A lone histidine sits at one end of a leucine-rich helical surface on fructose-bisphosphate aldolase, with two arginines and a glutamate along the edge. That surface was the target for an 88-residue minibinder. Every structure and outcome here was computed, with a model's assessment of the interface standing in for a binding experiment.

Target sequence: MNTQDLSERFIPMTPIASDGPVLFVDSQAPLMDLHACASERLLTALDYLNLMACTTLRDTSDKDMGTVTNTARLLLQDVRDVLGVIETRAFSK

Starting binder: SKSIEEVLKEKLSEEELEELKAIFKPAKKVLKKLKKNGNKKLFDEVLEIVAEFAFLTLAEKKDDKEFKKYYKNKADEVYDFIFEDDDN

The two are predicted to dock like this:
């Protein structure tokens, strides 16, 4: 596997705290594995949001609610990035 | 002019419609709570991602790029169709 093949294979994920990408998706991974990766992160984010929405901690600060929301959005951004790779691969010829 | 229900019934089999509903089912409670709490931004993000996930899952089986593009722009209408009787 040469260097060009690696750069075409590994698709950058959305940077959160940096100017450039640090995390990459293996676009040549089995489609079932890409789908499972997206599914697991989506379901985890949904479970997390359901748990936090059912929590009755009325003393939670605005900063703490921002942390809850941002945690879910990190997982959801991963889902979005992996789904983008799945979409490109499934509909490219 | 066509409703989302009419489009989905033209594009999807009954089995595929049930699969669509099954994929949305884990998000039902979260989406209802986000809507009730007025967290519009997170509601929209969750809905759009779940809709995209659901239709990509179906599209892997159908190879229908126009179907995928159609539902991506119609996430709110898909929500209404999927959960129309559950707001009680």
């Amino acid at each position: 596997m040469n260097t060009q093949d690696l750069s075409e294979r590994f698709i950058p994920m959305t940077p959160i705290a940096s100017d450039g990408p640090v995390l990459f998706v293996d676009s040549q991974a089995p489609l079932m594995d890409l789908h499972a990766c997206a599914s697991e992160r989506l379901l985890t984010a949904l479970d997390y949001l359901n748990l936090m929405a059912c929590t009755t901690l009325r003393d939670t600060s605005d900063k703490d609610m921002g942390t809850v929301t941002n945690t879910a959005r990190l997982l959801l951004q991963d889902v979005r990035d992996v789904l983008g790779v799945i979409e490109t691969r499934a509909f490219s010829k | 002019s066509k409703s989302i229900e009419e489009v989905l019934k033209e594009k999807l089999s009954e089995e595929e419609l049930e699969e669509l509903k099954a994929i949305f089912k884990p998000a039902k409670k979260v989406l209802k709570k986000l809507k009730k709490n007025g967290n519009k931004k997170l509601f929209d993000e969750v809905l759009e991602i779940v809709a995209e996930f659901a239709f990509l899952t179906l599209a892997e089986k159908k190879d229908d790029k126009e179907f995928k593009k159609y539902y991506k722009n119609k996430a709110d209408e898909v929500y209404d169709f999927i959960f129309e009787d559950d707001d009680n």

The binder laid helices 2 and 3 across the site, with helix 4 reaching the target's C-terminal end. Each variant was built on the best design so far, the working design, and compared with it.

The first variant changed A to R at position 27, which rested on target L46, and I to Y at position 49, which lay against target L76, V79 and R80. It ranked far worse, and the model could not place it reliably. Both replacements were bulkier and may have crowded the interface.

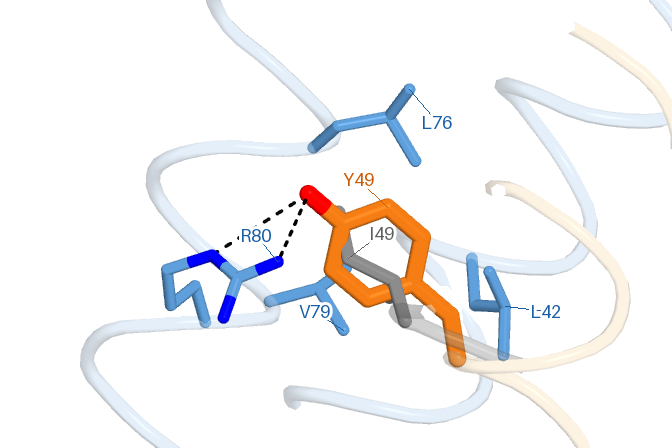
I to Y at position 49 near target L42, L76, V79 and R80, with the old side chain gray, the new one orange and target residues blue. Throughout, dashed lines are the polar contacts of just the one model drawn; the description keeps to bonds found in a majority of the models.

Next came F to I at position 53 and D to Y at position 63. The F53 ring sat among target H35, S39, L42 and L83, while D63, in a loop, grazed target A90. The result was a much poorer predicted binder with no dependable pose. Isoleucine may have been too short to fill the ring's space.

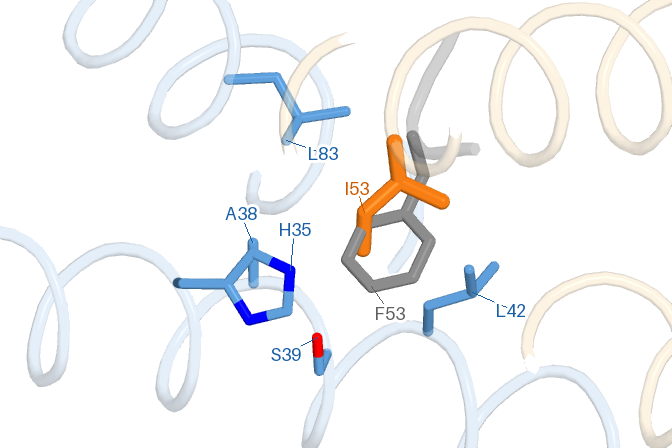
F to I at position 53, among target H35, S39, L42 and L83.

In helix 2, E to K at position 19 was paired with V to A at position 30. E19 had no lasting contact with the target, whereas V30 touched its L46, L49 and N50. The modelled interface improved, and this became the working design. K19 stayed out of contact, but the A30 backbone hydrogen-bonded to target N50, and binder K33 gained a hydrogen bond to the N50 backbone. A smaller side chain perhaps let the helix settle closer, though the charge reversal could also have contributed.

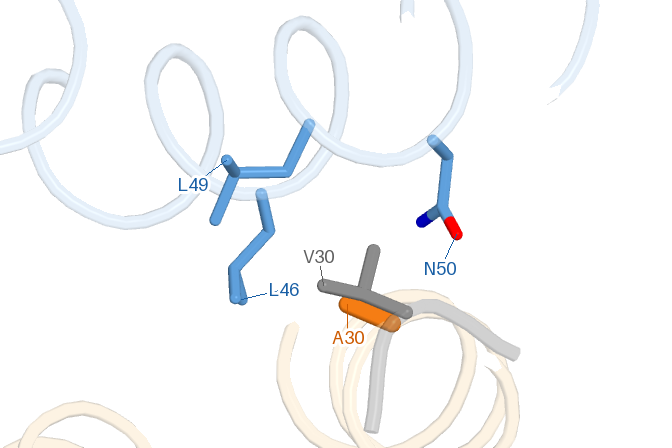
V to A at position 30, beside target L46, L49 and N50.

T to R at position 57 replaced a hydrogen-bond partner of target H35, and A to R at position 59 replaced a loop residue that brushed target A90. This variant ranked far worse and had no convincing placement. Long, charged arginines probably fitted poorly where small residues had been.

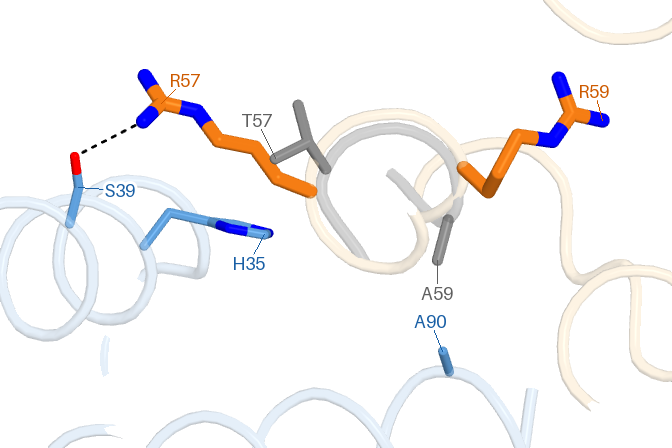
T to R at position 57 and A to R at position 59, with target H35, S39 and A90.

Another variant combined E to R at position 45, which formed a salt bridge with target R73, and T to F at position 57, the partner of target H35. It was expected to be a far weaker binder. Its pose was uncertain, but arginine would tend to repel R73, and a phenyl ring cannot replace threonine's hydrogen bond.

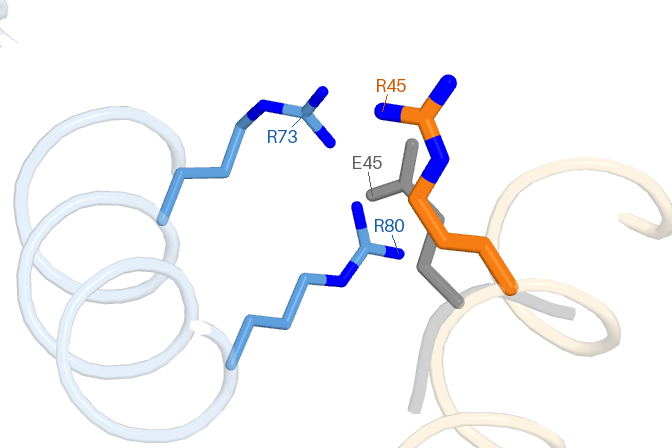
E to R at position 45, with the variant laid onto the earlier design's pose beside target R73 and R80.

A to G at position 27, against target L46, came with E to N at position 45, opposite target R73. The modelled interface deteriorated sharply, leaving no trustworthy arrangement. Glycine tends to loosen helices and neutral asparagine cannot form a salt bridge, so either could have been responsible.

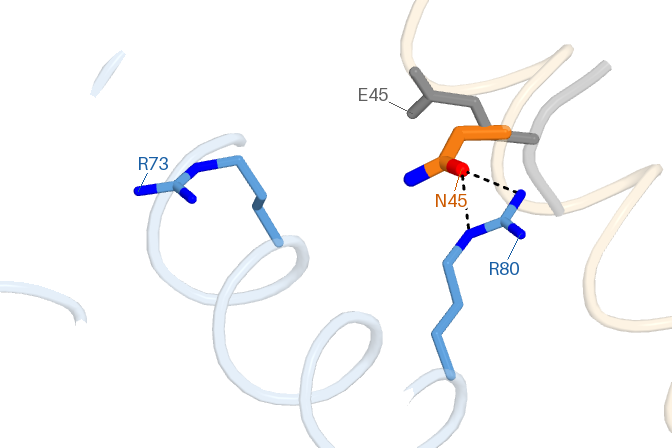
E to N at position 45, near target R73 and R80.

K to N at position 33 was tried with D to P at position 64. K33 hydrogen-bonded to target N50 and touched target A53, while D64, at the start of helix 4, had no regular partner. The variant ranked better, and both mutations were carried forward. N33 still touched A53, and P64 now lay against target E87 and F91. Binder K65 gained a salt bridge to E87, and binder D63 reached F91, though close to the like charge of E87. Helix 2 gave up some packing at I23 and P26. Proline often suits a helix's first turn and may have supplied a rigid, nonpolar contact, but its effect was not isolated.

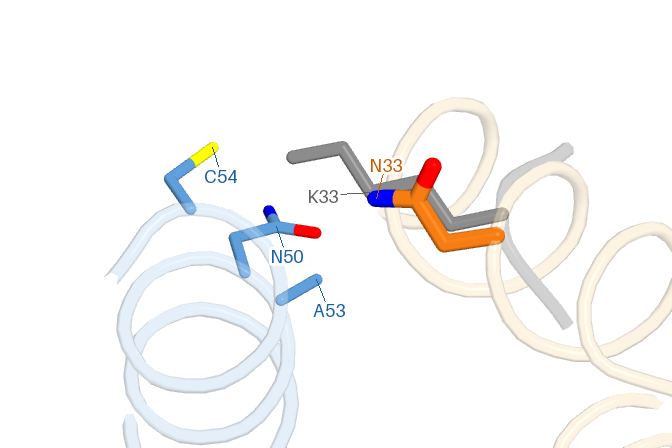
K to N at position 33, beside target N50, A53 and C54.

N to Y at position 33, next to target A53, accompanied F to M at position 53, in the pocket lined by target H35, S39, L42 and L83. This was a poorer predicted binder. Y33 added target M52, and M53 traded H35 for target A38, while binder D63 and P64 lost their respective contacts with target F91 and E87. Flexible methionine may have filled the pocket less well than a flat ring.

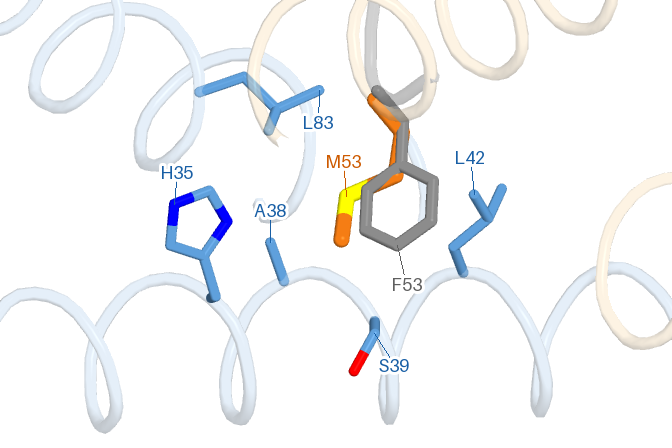
F to M at position 53, among target H35, A38, S39, L42 and L83.

Two charge reversals followed: E to R at position 45 and K to E at position 65, the salt-bridge partners of target R73 and E87. The modelled interface deteriorated. R45 found a hydrogen bond to target Q77 but sat near target R80, and E65 faced E87. Attraction had apparently given way to repulsion at both sites.

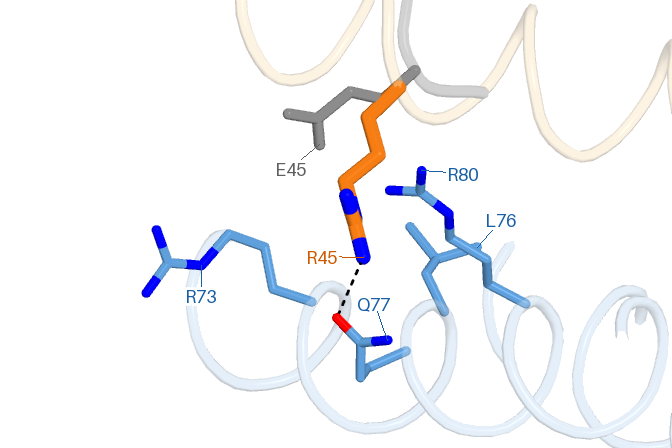
E to R at position 45, with target R73, L76, Q77 and R80.

E to H at position 45 again altered the partner of target R73, while D to E at position 63 lengthened a residue lying on target F91, near E87. The pair ranked worse. H45 leaned on target L76 without a salt bridge, and E63 made no consistent contact. The new packing seemingly did not repay those losses.

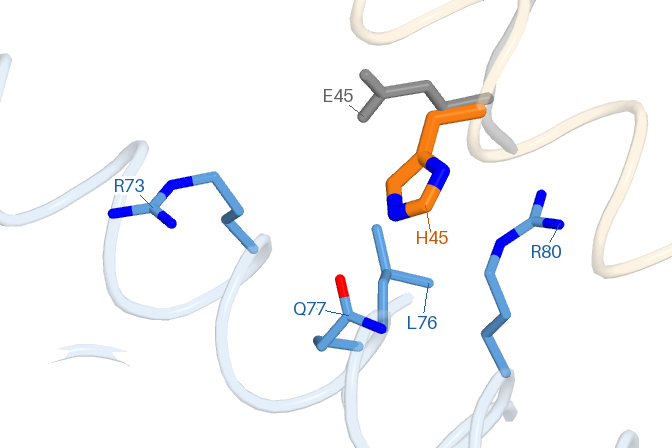
E to H at position 45, with target R73, L76, Q77 and R80.

Helix 3 then received I to D at position 49, over target L76, V79 and R80, and F to E at position 53, in the pocket beside target H35. The variant was expected to bind much more weakly. D49 formed a salt bridge with R80, but E53 retained only target L83, and binder T57 lost its hydrogen bond to H35. Burying carboxylates against leucines means stripping away their water, which probably cost more than the bridge returned.

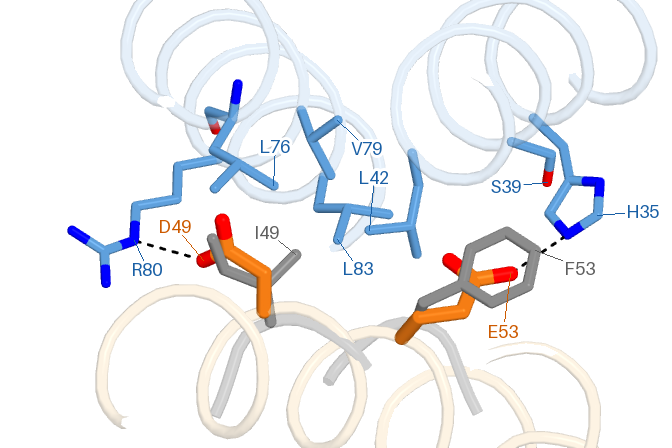
I to D at position 49 and F to E at position 53, facing target H35, L42, L76, R80 and L83.

P to I at position 26 and A to L at position 27 changed neighbours that rested on target L43 and L46, respectively. The variant ranked far worse and could not be positioned with confidence. Although the new side chains matched the leucines chemically, there may have been no room for them.

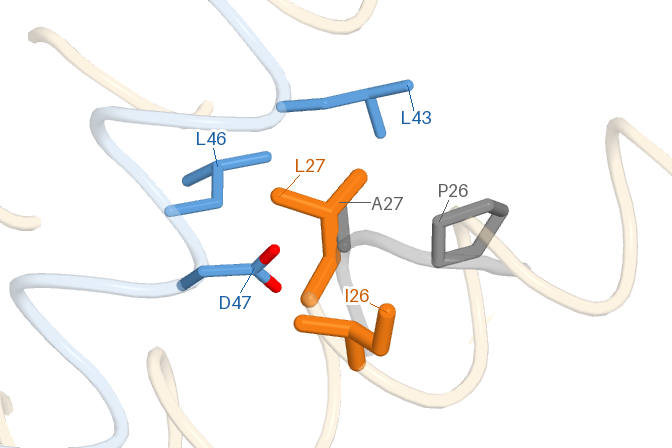
P to I at position 26 and A to L at position 27, near target L43, L46 and D47.

N to A at position 33, beside target A53, was combined with P to K at position 64, which lay on target E87 and F91. A weaker binder was predicted. K64 formed a salt bridge with E87, as did binder E48 with target R80, but A33 hardly reached A53 and binder A30 lost its hydrogen bond to target N50. Ion pairs may have been a poor exchange for close fit.

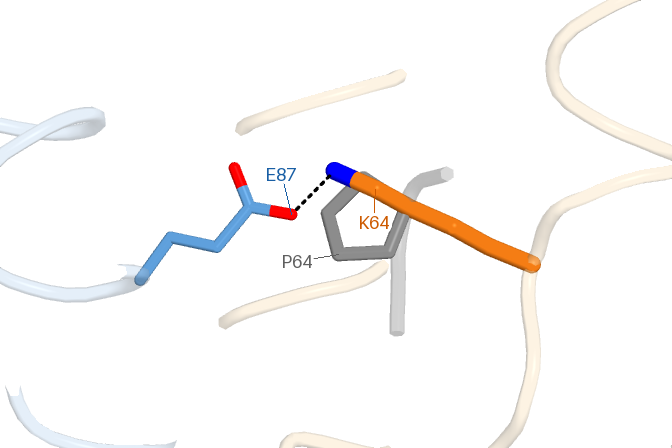
P to K at position 64 beside target E87, with the old binder laid onto the new pose.

V to N at position 46 changed a residue in light contact with target L46, L49 and L76, and came with D to E at position 63, on target F91. The modelled interface deteriorated greatly, and no reliable pose emerged. E63 had appeared in a milder setback, so suspicion fell on the polar asparagine, which likely lacked hydrogen-bond partners among the leucines.

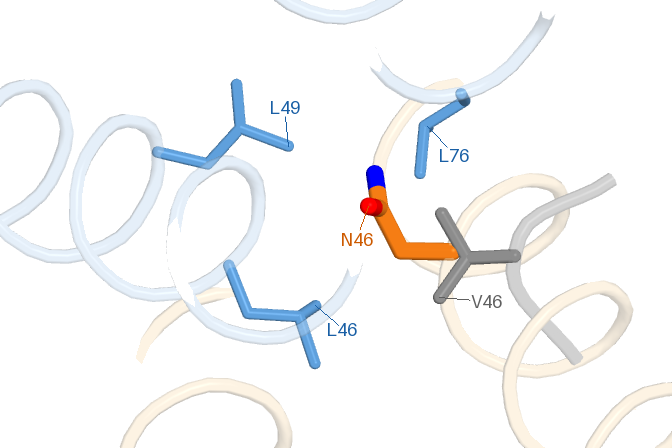
V to N at position 46, among target L46, L49 and L76.

A to V at position 30 and N to K at position 33 restored two starting residues. A30 had a backbone hydrogen bond to target N50, and N33 touched target A53. The reversal ranked worse. V30 met target L46 and L49 but lacked that bond, K33 stayed on A53, and binder K65 lost its bridge to target E87. This suggested that the smaller pair was useful in its own right, without showing which member mattered.

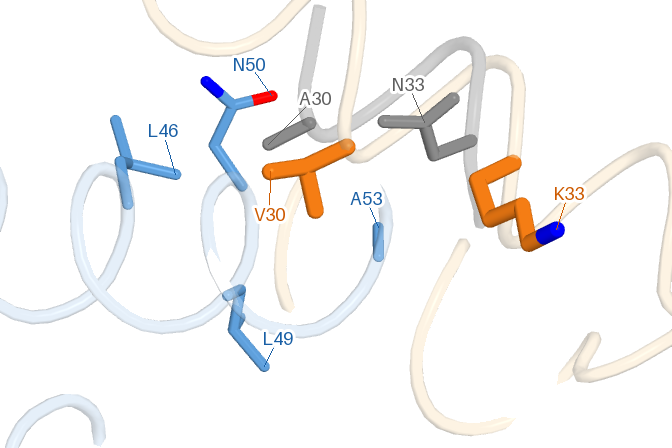
A to V at position 30 and N to K at position 33, with target L46, L49, N50 and A53.

K to E at position 41 flipped a positive charge near target R73, alongside P to K at position 64, against target E87 and F91. The outcome was a poorer predicted binder. E41 did pair with R73, and binder E45 with target R80, but K64 kept only F91, and binder L56 slipped off target I86. Both variants carrying K64 had gained salt bridges yet fallen behind, hinting that the proline mattered.

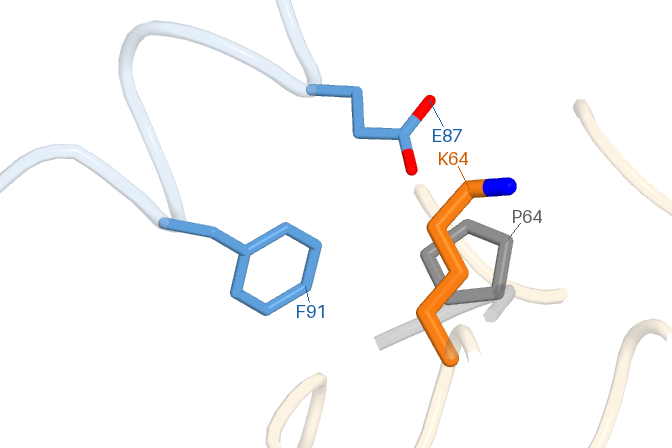
P to K at position 64, beside target E87 and F91.

K to D at position 41 was then joined by L to G at position 42. K41 lay near target R73, and binder L42 pressed against it. This variant ranked far worse. Neither new residue held a contact with the target, and distant packing by binder D63 and P64 was reduced. Glycine may have both removed a supporting side chain and destabilized helix 3.

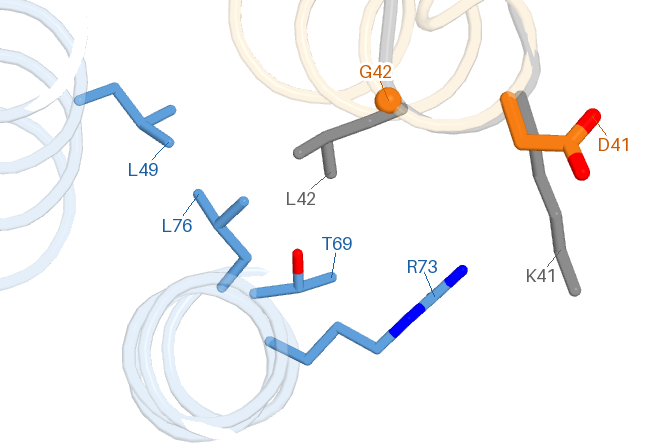
K to D at position 41 and L to G at position 42, near target L49, T69, R73 and L76.

F to T at position 53 shortened the residue in the pocket by target H35, and L to A at position 56 trimmed one spanning target L83, I86, E87 and F91. A far weaker binder was expected. T53 reached only target L42, A56 scarcely met the surface, and binder T57 lost its bond to H35. The likeliest cause was the loss of so much nonpolar packing.

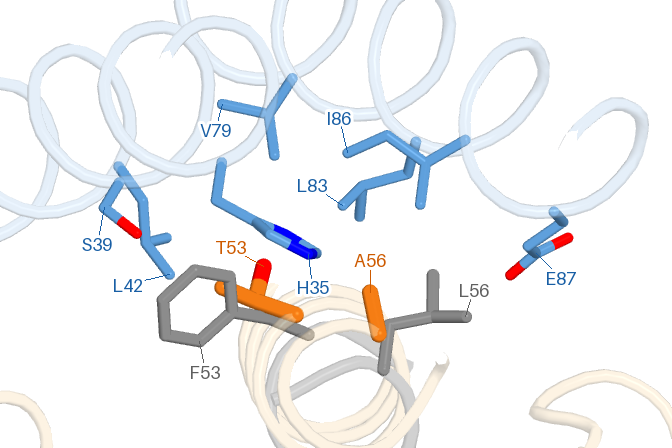
F to T at position 53 and L to A at position 56, facing target H35, L42, L83, I86 and E87.

E to Q at position 45 neutralized the partner of target R73, while F to Q at position 53 replaced the ring between target H35, S39, L42 and L83. The modelled interface deteriorated. Q45 lay on target L76 and Q53 on L83 alone, and binder T57 again lost its hydrogen bond. New packing by binder V46 and I49, plus a bridge from binder K68 to target E87, may have cushioned the fall.

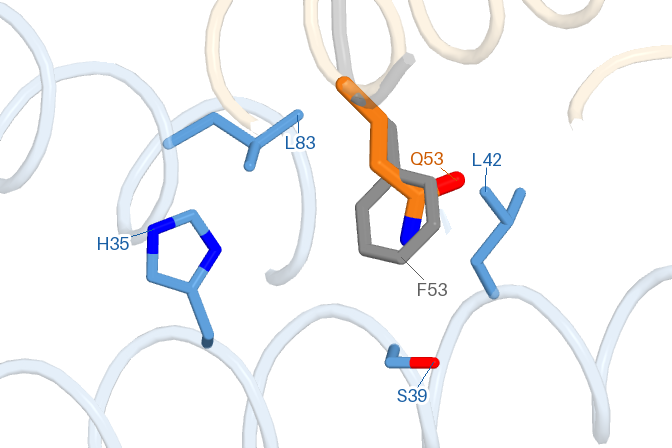
F to Q at position 53, among target H35, S39, L42 and L83.

The best design overall ranked far better than the start and had a confidently predicted interface. It carried E to K at position 19, V to A at position 30, K to N at position 33 and D to P at position 64.

Final binder: SKSIEEVLKEKLSEEELEKLKAIFKPAKKALKNLKKNGNKKLFDEVLEIVAEFAFLTLAEKKDPKEFKKYYKNKADEVYDFIFEDDDN

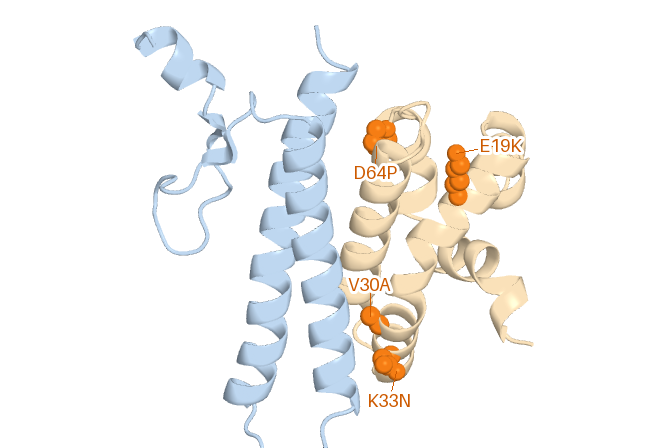
The final complex, with the target pale blue, the binder pale orange and side chains that differ from the start as orange spheres.

For this target, the predictions favored a nonpolar stripe along binder helix 3, made of L42, V46, I49, V50, F53 and L56, with an aromatic ring at position 53. Polar contacts flanked it: a glutamate at 45 for target R73 and a small hydrogen-bonding residue at 57 for target H35. Helix 2 did best with compact residues at 26, 27 and 30 and asparagine at 33. Helix 4 did best with proline at 64 against target E87 and F91, followed by a lysine to pair with E87.

Because mutations came in pairs, these individual preferences remained inferences. The predictions disfavored extra bulk at 26, 27 and 57, glycine within the contacting helices, and polar or undersized residues in the stripe, and they did not reward new salt bridges gained at the expense of existing packing.